# Tuning a nanobody against a SEL1-like repeat protein, one mutant at a time

The target is MNKKTILALCLSAVFLMACSSKEQREFKSALKIAQSGDATAQMKVGDLYLSGTGTEQNIEQSVHWYKAAADQGTTVAFAWLMTQAYQGNSHADQVIRKMQQDGNIFLAHWVLDLAKKNS, named in full as a SEL1-like repeat protein from unclassified Acinetobacter. SEL1-like repeats are short pairs of helices that stack into a curved scaffold, often used to hold other proteins.

The binder is a nanobody, numbered here straight along the chain, not by an antibody scheme. Its starting sequence: QVQLVESGGGLVQPGGSLRLSCAASGSISRLLVVGWYRQAPGEQRESVASMFFNGLTFYADSVKGRFTISRDNAKNTVALQMNSLKPEDTAVYYCHAAKLRGRDIDEYWGQGTQVTVSS

A model of the two together, with the target as the first chain:
Amino acid sequence: MNKKTILALCLSAVFLMACSSKEQREFKSALKIAQSGDATAQMKVGDLYLSGTGTEQNIEQSVHWYKAAADQGTTVAFAWLMTQAYQGNSHADQVIRKMQQDGNIFLAHWVLDLAKKNS
Amino acid sequence: QVQLVESGGGLVQPGGSLRLSCAASGSISRLLVVGWYRQAPGEQRESVASMFFNGLTFYADSVKGRFTISRDNAKNTVALQMNSLKPEDTAVYYCHAAKLRGRDIDEYWGQGTQVTVSS
């Protein structure tokens, strides 16, 4: 390989490493906010685990963080969990079943609000 | 599209029983949730009982132990068995279904069936 070809390969590798590092910093930042209890950040971390962005893909961790947001009454998180269970995500199905067994008041409220009277 | 048709409403004395039925034009096994709502005059529509695709059921506190939701996927029907009826159960009862379409939830409603509990 000539010098121009070696340089092009090195620049591509550096660019990929810089993008990976940026994604890792963004993941770590979102995780810190999620750990403090922010429901939006918890759903963001769930999305990052689901896609493997800034972290190794982990479906179980994705569901874990969406459950944390749902446990705070976040309607979008319940919809996400139900959608995932419907699409075959067994972790999401298990979480919803456990929430129902435990009498989770936010899940009950989500069911009651599912249909708006003007929908 | 899903079309829903209710039957089984009527007049009954306190302590009596009724069984509501809802026939669906499409497969109910592919729906996220099916269930029953009710609306009394001057009141907001409220959830009575729901059954999710995975068999999980939810009941309003006011009907727990008295009402039972069931479905028959082969017949594409959803039923509500109502026992120990009280005057406060008087309402129009609506069959309801929700279907996932990508990230959106599409809702379908029956026309309603009147239940009247009176001496």
């Amino acid at each position: 390989m000539n010098k121009k070809t070696i340089l092009a390969l090195c620049l591509s590798a550096v660019f990929l490493m810089a993008c990976s590092s940026k994604e890792q910093r963004e993941f770590k930042s979102a995780l810190k906010i999620a750990q403090s209890g922010d429901a939006t950040a918890q759903m963001k971390v769930g999305d990052l685990y689901l896609s493997g962005t800034g972290t190794e893909q982990n479906i179980e961790q994705s569901v874990h963080w969406y459950k944390a947001a749902a446990d705070q009454g976040t309607t979008v998180a319940f919809a996400w969990l139900m959608t995932q269970a419907y699409q075959g995500n067994s972790h999401a199905d298990q979480v919803i079943r456990k929430m129902q067994q435990d009498g989770n008041i936010f899940l009950a409220h989500w069911v009651l609000d599912l249909a708006k009277k003007n929908s | 599209q899903v079309q829903l048709v209710e039957s089984g409403g009527g007049l009954v004395q306190p302590g009596g029983s009724l069984r509501l039925s809802c026939a669906a034009s499409g497969s109910i096994s592919r729906l996220l949730v099916v269930g029953w709502y009710r609306q009394a005059p001057g009141e907001q529509r409220e959830s009575v009982a729901s059954m999710f695709f995975n068999g999980l059921t939810f009941y309003a506190d006011s009907v727990k132990g008295r009402f039972t939701i069931s479905r028959d996927n082969a017949k594409n029907t959803v039923a509500l068995q109502m026992n120990s009826l009280k005057p406060e159960d008087t309402a129009v009862y609506y069959c309801h279904a929700a279907k996932l379409r990508g990230r959106d939830i599409d809702e379908y409603w029956g026309q309603g069936t009147q239940v009247t509990v009176s001496s």

All structures and outcomes below are computed, not measured: a model scores predicted interfaces, and whether any design really binds is unknown. Each mutant is compared with the current lead, the best design so far.

## The site

The predicted site is a helical surface near the end of the target chain. Much of it is greasy: Met82, Ala85, Tyr86, Leu107, Trp110, Val111, Leu112 and Ala115. Polar and charged residues, including Asp93, Arg97 and Gln100, line one side.

In the starting design, CDR2 covers much of this surface. Phe52 lies against the target's Met82, Trp110 and Val111, Phe53 against Ala85 and Tyr86, and Phe58 against Gln100, Leu107 and Val111. Asn54 hydrogen-bonds to Asp93, while Leu56 rests on Ile96 and Arg97. From CDR1, Leu32 meets Met82 and Tyr86. From CDR3, Leu100 touches Thr83 and Tyr86, and His96 and Glu107 sit on Ala115.

## L31P, L56A, A98V and L100R

The mutant with L31P, L56A, A98V and L100R is a poorer predicted binder than the starting design, which remains the current lead. Leu56 had lain on the target's Ile96 and Arg97, and Leu100 on Thr83 and Tyr86. Alanine offers less greasy surface, and arginine brings charge, either of which could hurt. The model gives no reliable placement for the mutant, so the blame can't be divided.

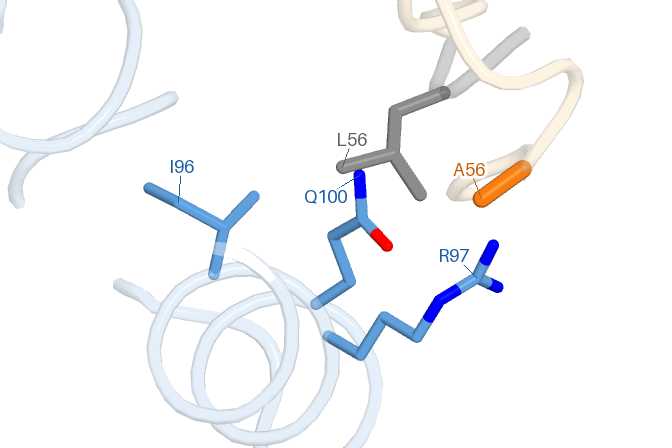
Close-up of L56A, with the old side chain in gray, the new one in orange and the target's Ile96, Arg97 and Gln100 in blue. Only one of the repeated predictions is pictured each time, with dashes for its possible hydrogen bonds; some don't hold up in repeat predictions, and the text doesn't count them.

## L31R, N54L, L100I and E107D

Combining L31R, N54L, L100I and E107D also gives a poorer predicted binder, and the lead stays put. Asn54 had hydrogen-bonded to the target's Asp93, and leucine's side chain cannot do that. This is a plausible cost, but the changes came together and the mutant's pose is too uncertain to read.

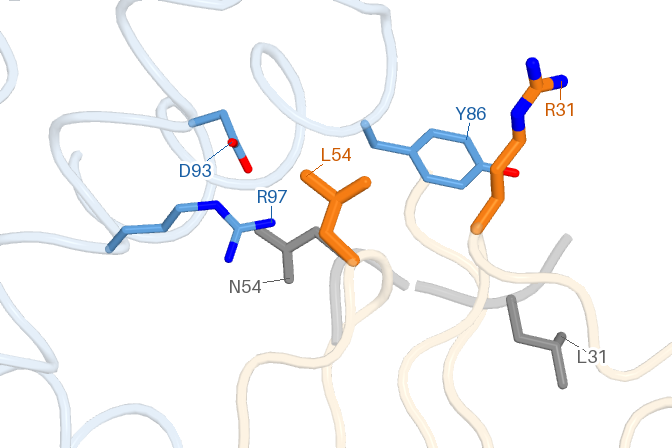
Close-up of N54L and L31R, laid onto the earlier design's pose, with the target's Tyr86, Asp93 and Arg97.

## F52L

With F52L alone, the mutant is a far better predicted binder and becomes the current lead. Leu52 still packs against the target's Met82 and Val111 but gives up Trp110. Around it, Val33 now reaches Leu114, Phe58 adds Leu112, and the Tyr37 side chain hydrogen-bonds to the backbone of Leu112. Perhaps the smaller side chain lets its neighbors settle closer.

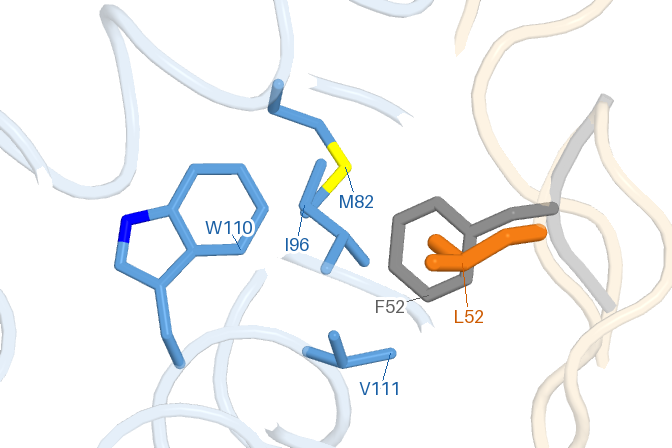
Close-up of F52L, with the target's Met82, Ile96, Trp110 and Val111.

## L52F, L100F, I105V and E107S

Here L52F, which restores the original phenylalanine, joins L100F, I105V and E107S. The result is a poorer predicted binder, so Leu52 is kept. Phe52 regains the target's Trp110 and touches Leu114, and Phe100 spreads over Met82, Thr83 and Tyr86. Yet Val33 loses Leu114, and Tyr37 loses its hydrogen bond to the backbone of Leu112. The added aromatic bulk may displace these neighbors, though the effects of the four changes can't be separated.

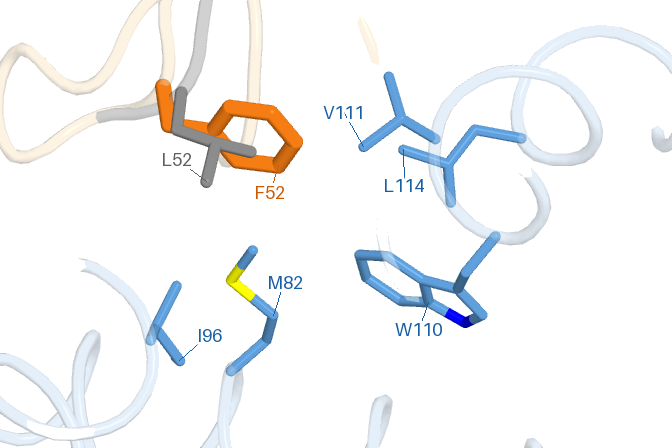
Close-up of L52F, with the target's Met82, Ile96, Trp110, Val111 and Leu114.

## L56E

L56E on its own makes a far poorer predicted binder, and the lead is unchanged. Leu56 had packed on the target's Ile96, Arg97 and Gln100. Glu56 gains a salt bridge with Arg97 but loses Ile96. The likely reason is that a charged side chain gives up greasy contact that the salt bridge does not repay.

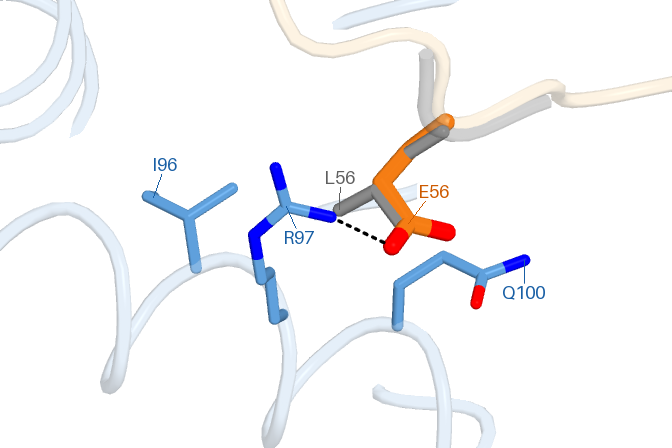
Close-up of L56E, with the target's Ile96, Arg97 and Gln100.

## L31V, F53Y, N54E and L56E

L31V, F53Y, N54E and L56E together yield a far poorer predicted binder; none is carried forward. L56E has already proved costly alone in the model, so it probably contributes. Glu54 would also put a negative charge where Asn54 had met the target's Asp93, and like charges repel. With no dependable pose, the shares of F53Y and L31V stay unknown.

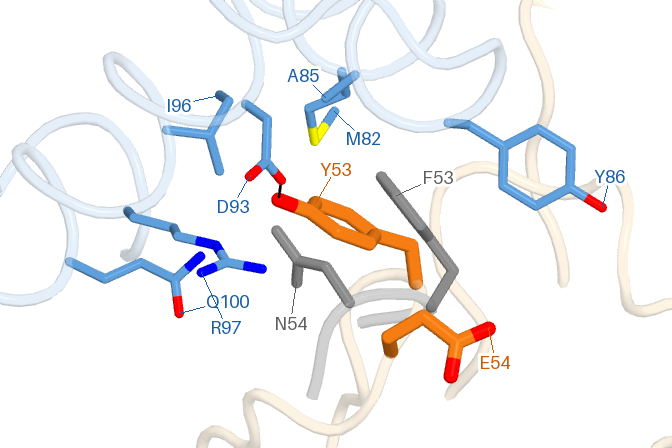
Close-up of F53Y and N54E, with the target's Met82, Ala85, Tyr86, Asp93, Ile96, Arg97 and Gln100.

## V33Y

Changing only V33Y produces a far poorer predicted binder, and Val33 stays. Both the old and the new side chain pack on the target's Leu114, so the direct contact survives. What disappears is the hydrogen bond from Tyr37 to the backbone of Leu112. Tyrosine is much larger than valine, and its bulk may disturb that neighbor.

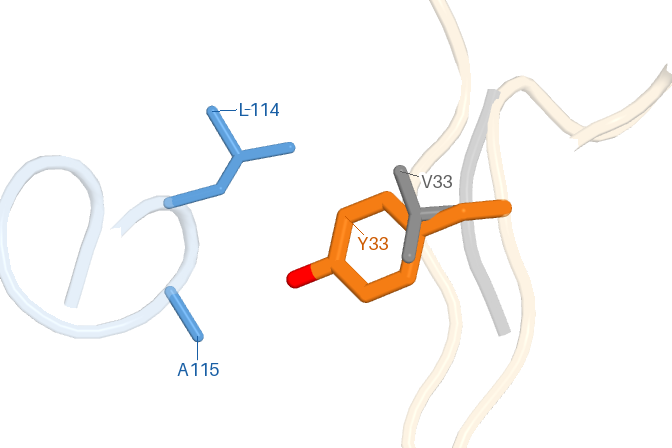
Close-up of V33Y, with the target's Leu114 and Ala115.

## L100Q

The L100Q mutant is a better predicted binder and becomes the current lead. Leu100 had packed on the target's Tyr86, whereas Gln100 only grazes Thr83 and Tyr86. Elsewhere, Leu32 gains Trp110 while Leu52 loses Val111. Glutamine's polarity may suit a loosely held spot better than leucine does, but the contacts alone don't settle why.

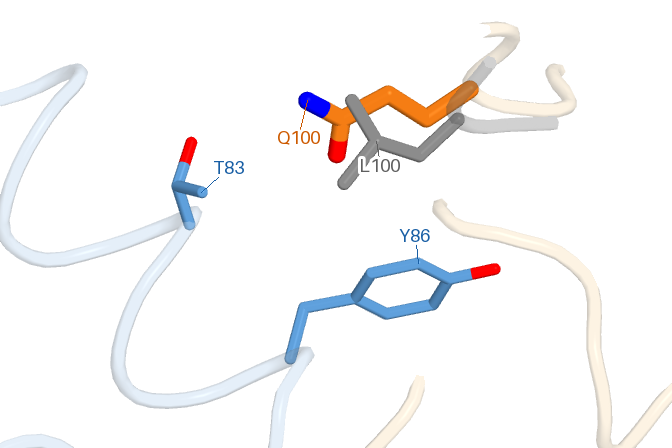
Close-up of L100Q, with the target's Thr83 and Tyr86.

## L31E, V34M, H96T and E107T

The mutant carrying L31E, V34M, H96T and E107T is a better predicted binder again, and all four changes enter the current lead. Neither Glu31 nor Met34 holds a steady contact with the target. Thr96 keeps the packing on Ala115 that His96 had. Thr107 packs on Ala115 and Asn118, and its side chain hydrogen-bonds to the backbone of Asn118, where Glu107 had bonded to Asn118 itself.

Nearby, Leu32 reaches Leu114, and Tyr37 trades a hydrogen bond to the backbone of Ala115 for ones to Asp113 and Lys116. Small, uncharged threonines seem compatible with this surface, but no single change can claim the gain.

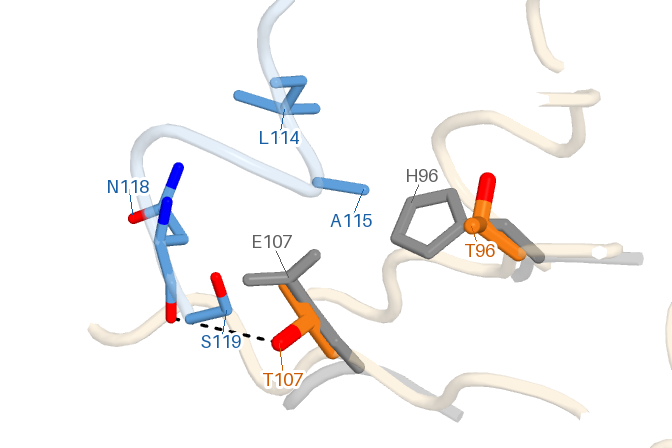
Close-up of E107T and H96T, with the target's Leu114, Ala115, Asn118 and Ser119.

## L52W, F53M, T57N and Y59V

L52W, F53M, T57N and Y59V together make a far poorer predicted binder, leaving the lead as it was. Leu52 had packed on the target's Met82, and Phe53 on Met82, Ala85 and Tyr86. Tryptophan is much bulkier than leucine, and methionine lacks phenylalanine's ring, so both could upset the packing. The pose is too unsure to tell which matters.

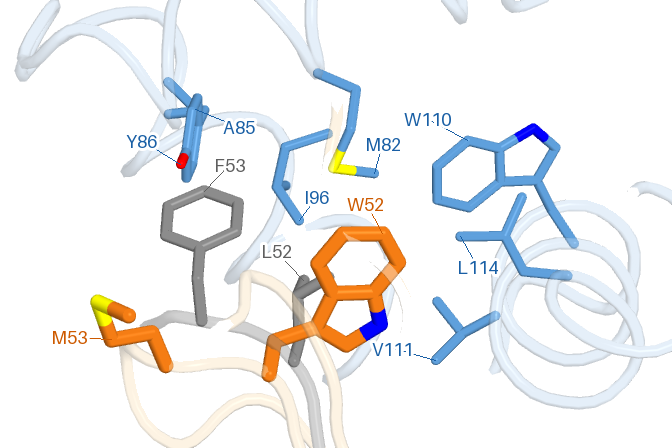
Close-up of L52W and F53M, laid onto the earlier design's pose, with the target's Met82, Ala85, Tyr86, Ile96, Trp110, Val111 and Leu114.

## L32F

L32F gives a poorer predicted binder, and Leu32 is retained. Phe32 keeps the leucine's contacts with the target's Tyr86, Trp110 and Leu114, and even adds Met82. Meanwhile Ser50 loses its packing on Val111 and Leu112. The larger ring may gain surface locally at its neighbors' expense.

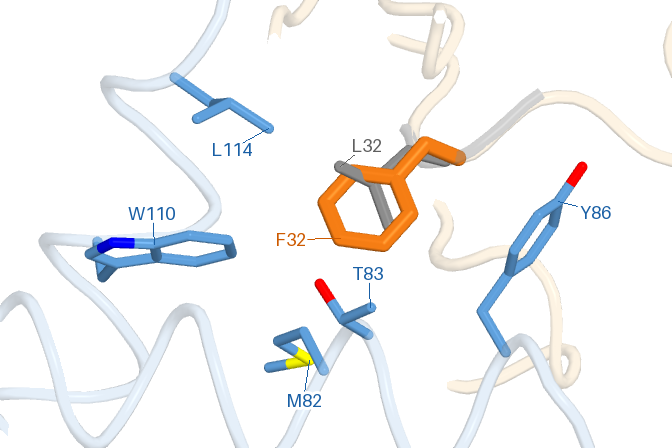
Close-up of L32F, with the target's Met82, Tyr86, Trp110, Leu114 and Thr83.

## S29I

S29I results in a far poorer predicted binder, so the lead keeps Ser29. Neither side chain holds a steady contact with the target. The losses lie next door: the backbone of Arg30 no longer hydrogen-bonds to Tyr86, and Leu32 drops Tyr86 and Leu114. Swapping a small polar residue for a bulky greasy one may disturb CDR1 from within.

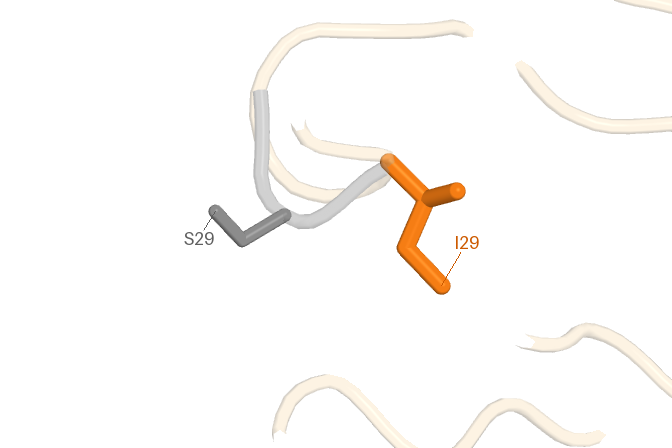
Close-up of S29I, where no target residue is close enough to be drawn.

## T107P

With T107P the mutant is a far poorer predicted binder, and Thr107 remains. Pro107 still packs on the target's Ala115 but loses Asn118, both the packing and the hydrogen bond to its backbone. Proline's side chain has no hydroxyl to make such a bond. Tyr37 also loses its hydrogen bonds to the backbone of Asp113 and Lys116.

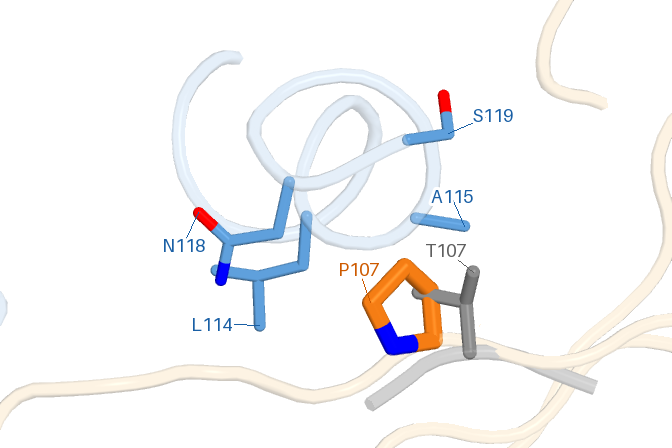
Close-up of T107P, with the target's Leu114, Ala115, Asn118 and Ser119.

## F58T

F58T leads to a far poorer predicted binder, and the lead holds. Phe58 had packed across the target's Gln100, Leu107, Ala108, Val111 and Leu112. Threonine is too small to cover that much greasy surface, the probable reason for the drop, though the mutant's own contacts can't be read with confidence.

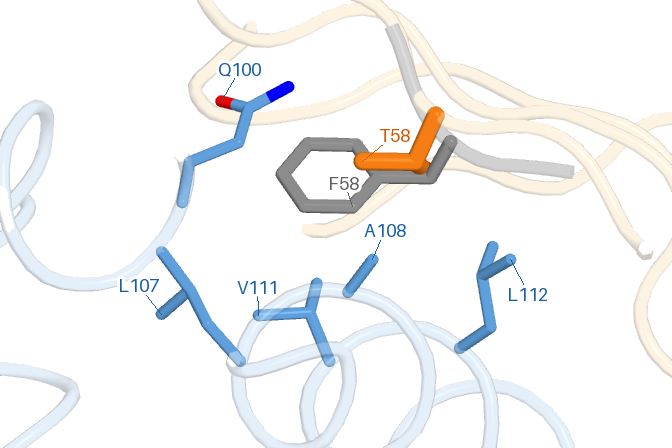
Close-up of F58T, with the target's Gln100, Leu107, Ala108, Val111 and Leu112.

## V33K, N54E, L56H and T107D

V33K, N54E, L56H and T107D combine into a far poorer predicted binder, and none is kept. Val33 had packed on the target's Val111 and Leu114, a greasy setting where lysine's charge is a likely handicap. Glu54 again brings negative charge toward Asp93. No trustworthy pose emerges, so the damage can't be apportioned.

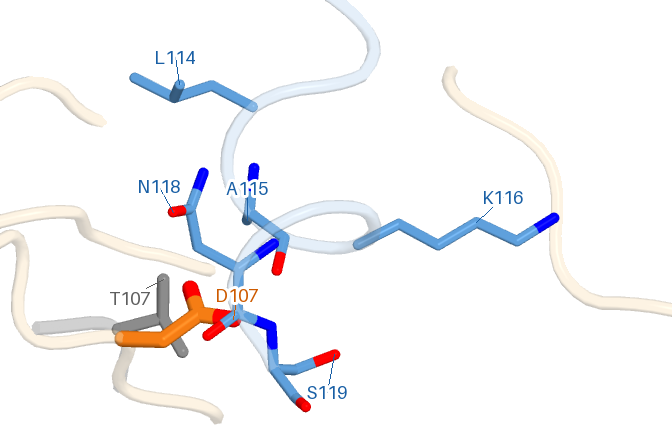
Close-up of T107D, laid onto the earlier design's pose, with the target's Leu114, Ala115, Lys116, Asn118 and Ser119.

## F58M

F58M is a far poorer predicted binder, and Phe58 stays in the lead. Met58 touches the same target residues as the phenylalanine, so its own contacts don't explain the drop. Others do weaken: Leu32 loses Leu114, Val33 loses Val111, and Tyr37 loses its bond to the backbone of Asp113. Methionine's lack of an aromatic ring may matter.

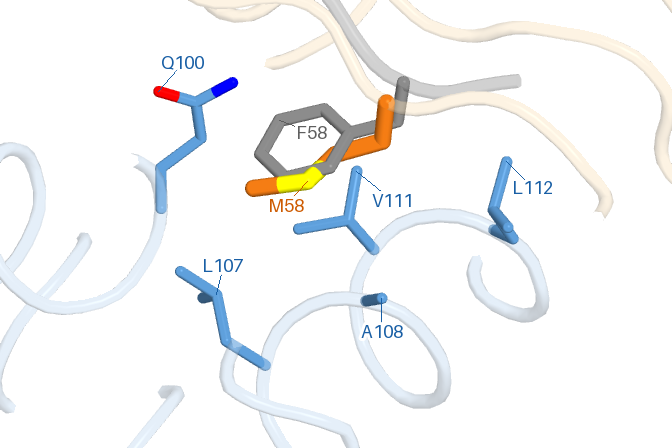
Close-up of F58M, with the target's Gln100, Leu107, Ala108, Val111 and Leu112.

## F58W

F58W, too, is a far poorer predicted binder, and the lead does not move. Trp58 keeps only Ala108 of the target residues Phe58 had packed on. Leu32 also loses Leu114, and both Val33 and Ser50 lose Val111. Tryptophan is aromatic but larger, so it is probably too big for the space.

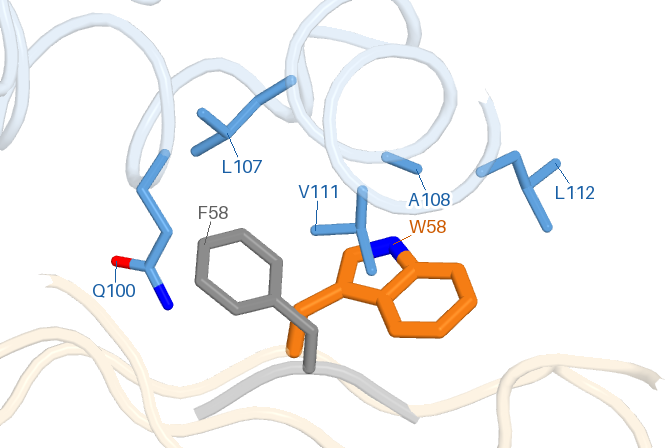
Close-up of F58W, with the target's Gln100, Leu107, Ala108, Val111 and Leu112.

## F53G, L56R, Q100D and I105D

F53G, L56R, Q100D and I105D together give a far poorer predicted binder, and the lead is untouched. Glycine removes the side chain that had packed on the target's Met82, Ala85 and Tyr86, while Arg56 would set a positive charge near Arg97. Both are plausible costs, but the pose is unclear and the changes are not separated.

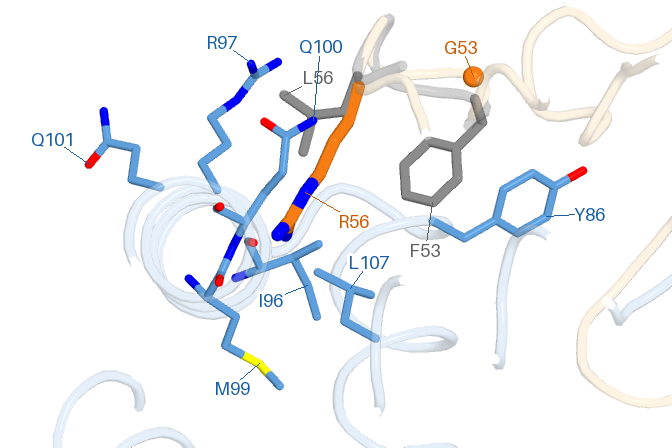
Close-up of L56R and F53G, laid onto the earlier design's pose, with the target's Tyr86, Ile96, Arg97, Met99, Gln100, Gln101 and Leu107.

## F53D

F53D alone makes a far poorer predicted binder, and Phe53 is kept. The phenylalanine had packed on the target's Met82, Ala85 and Tyr86. Aspartate is small and charged, a poor match for that greasy patch, although no firm pose shows what replaces the lost contacts.

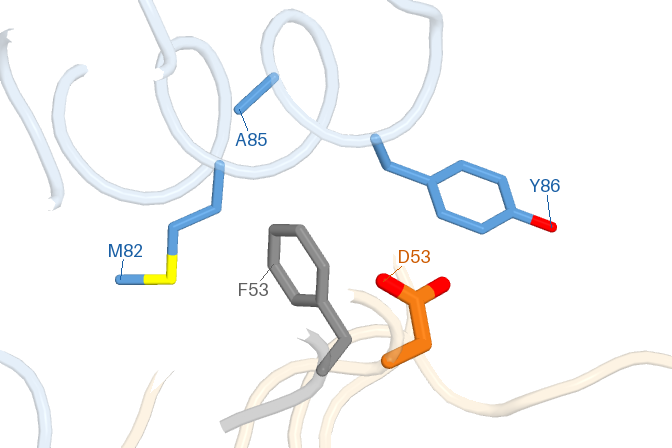
Close-up of F53D, with the target's Met82, Ala85 and Tyr86.

## The final design

The best design overall is the lead that carries L31E, V34M, F52L, H96T, L100Q and E107T. It is a far better predicted binder than the starting design, and its modelled interface is confident. Its sequence: QVQLVESGGGLVQPGGSLRLSCAASGSISRELVMGWYRQAPGEQRESVASMLFNGLTFYADSVKGRFTISRDNAKNTVALQMNSLKPEDTAVYYCTAAKQRGRDIDTYWGQGTQVTVSS

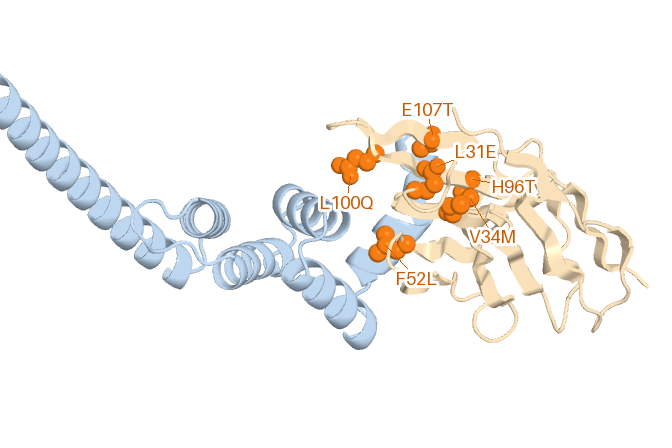
The whole final complex, with the target in pale blue, the binder in pale orange and the side chains that differ from the start as orange spheres.

## What this target wants from a binder

The predictions favor a greasy, closely fitted CDR2. Position 58 is the clearest case: phenylalanine beats threonine, methionine and tryptophan, each tried alone, which points to an aromatic ring of just that size over the target's Leu107, Val111 and Leu112. Position 53 also favors phenylalanine, against Met82, Ala85 and Tyr86. Aspartate fails there alone, while tyrosine, methionine and glycine were tried only in groups.

At position 52, leucine is favored over phenylalanine. At position 56, leucine suits Ile96, Arg97 and Gln100, and a salt bridge to Arg97 is no substitute. Asn54 is worth keeping for its hydrogen bond to Asp93, though its replacements were never isolated.

In CDR1, keep Leu32 and Val33 modest in size, since larger aromatics lower the prediction at both. Leave Ser29 alone too: a residue can matter without touching the target.

In CDR3, position 100 favors glutamine over leucine. Thr107 suits Ala115 and Asn118, and proline does not, but threonine's advantage over the original glutamate is unproven because it arrived in a group. The same doubt covers Glu31, Met34 and Thr96.

Above all, the predictions warn against charge on the greasy patch, and against judging a change by its own contacts alone. Several side chains here keep or even add contacts while the predicted binding falls.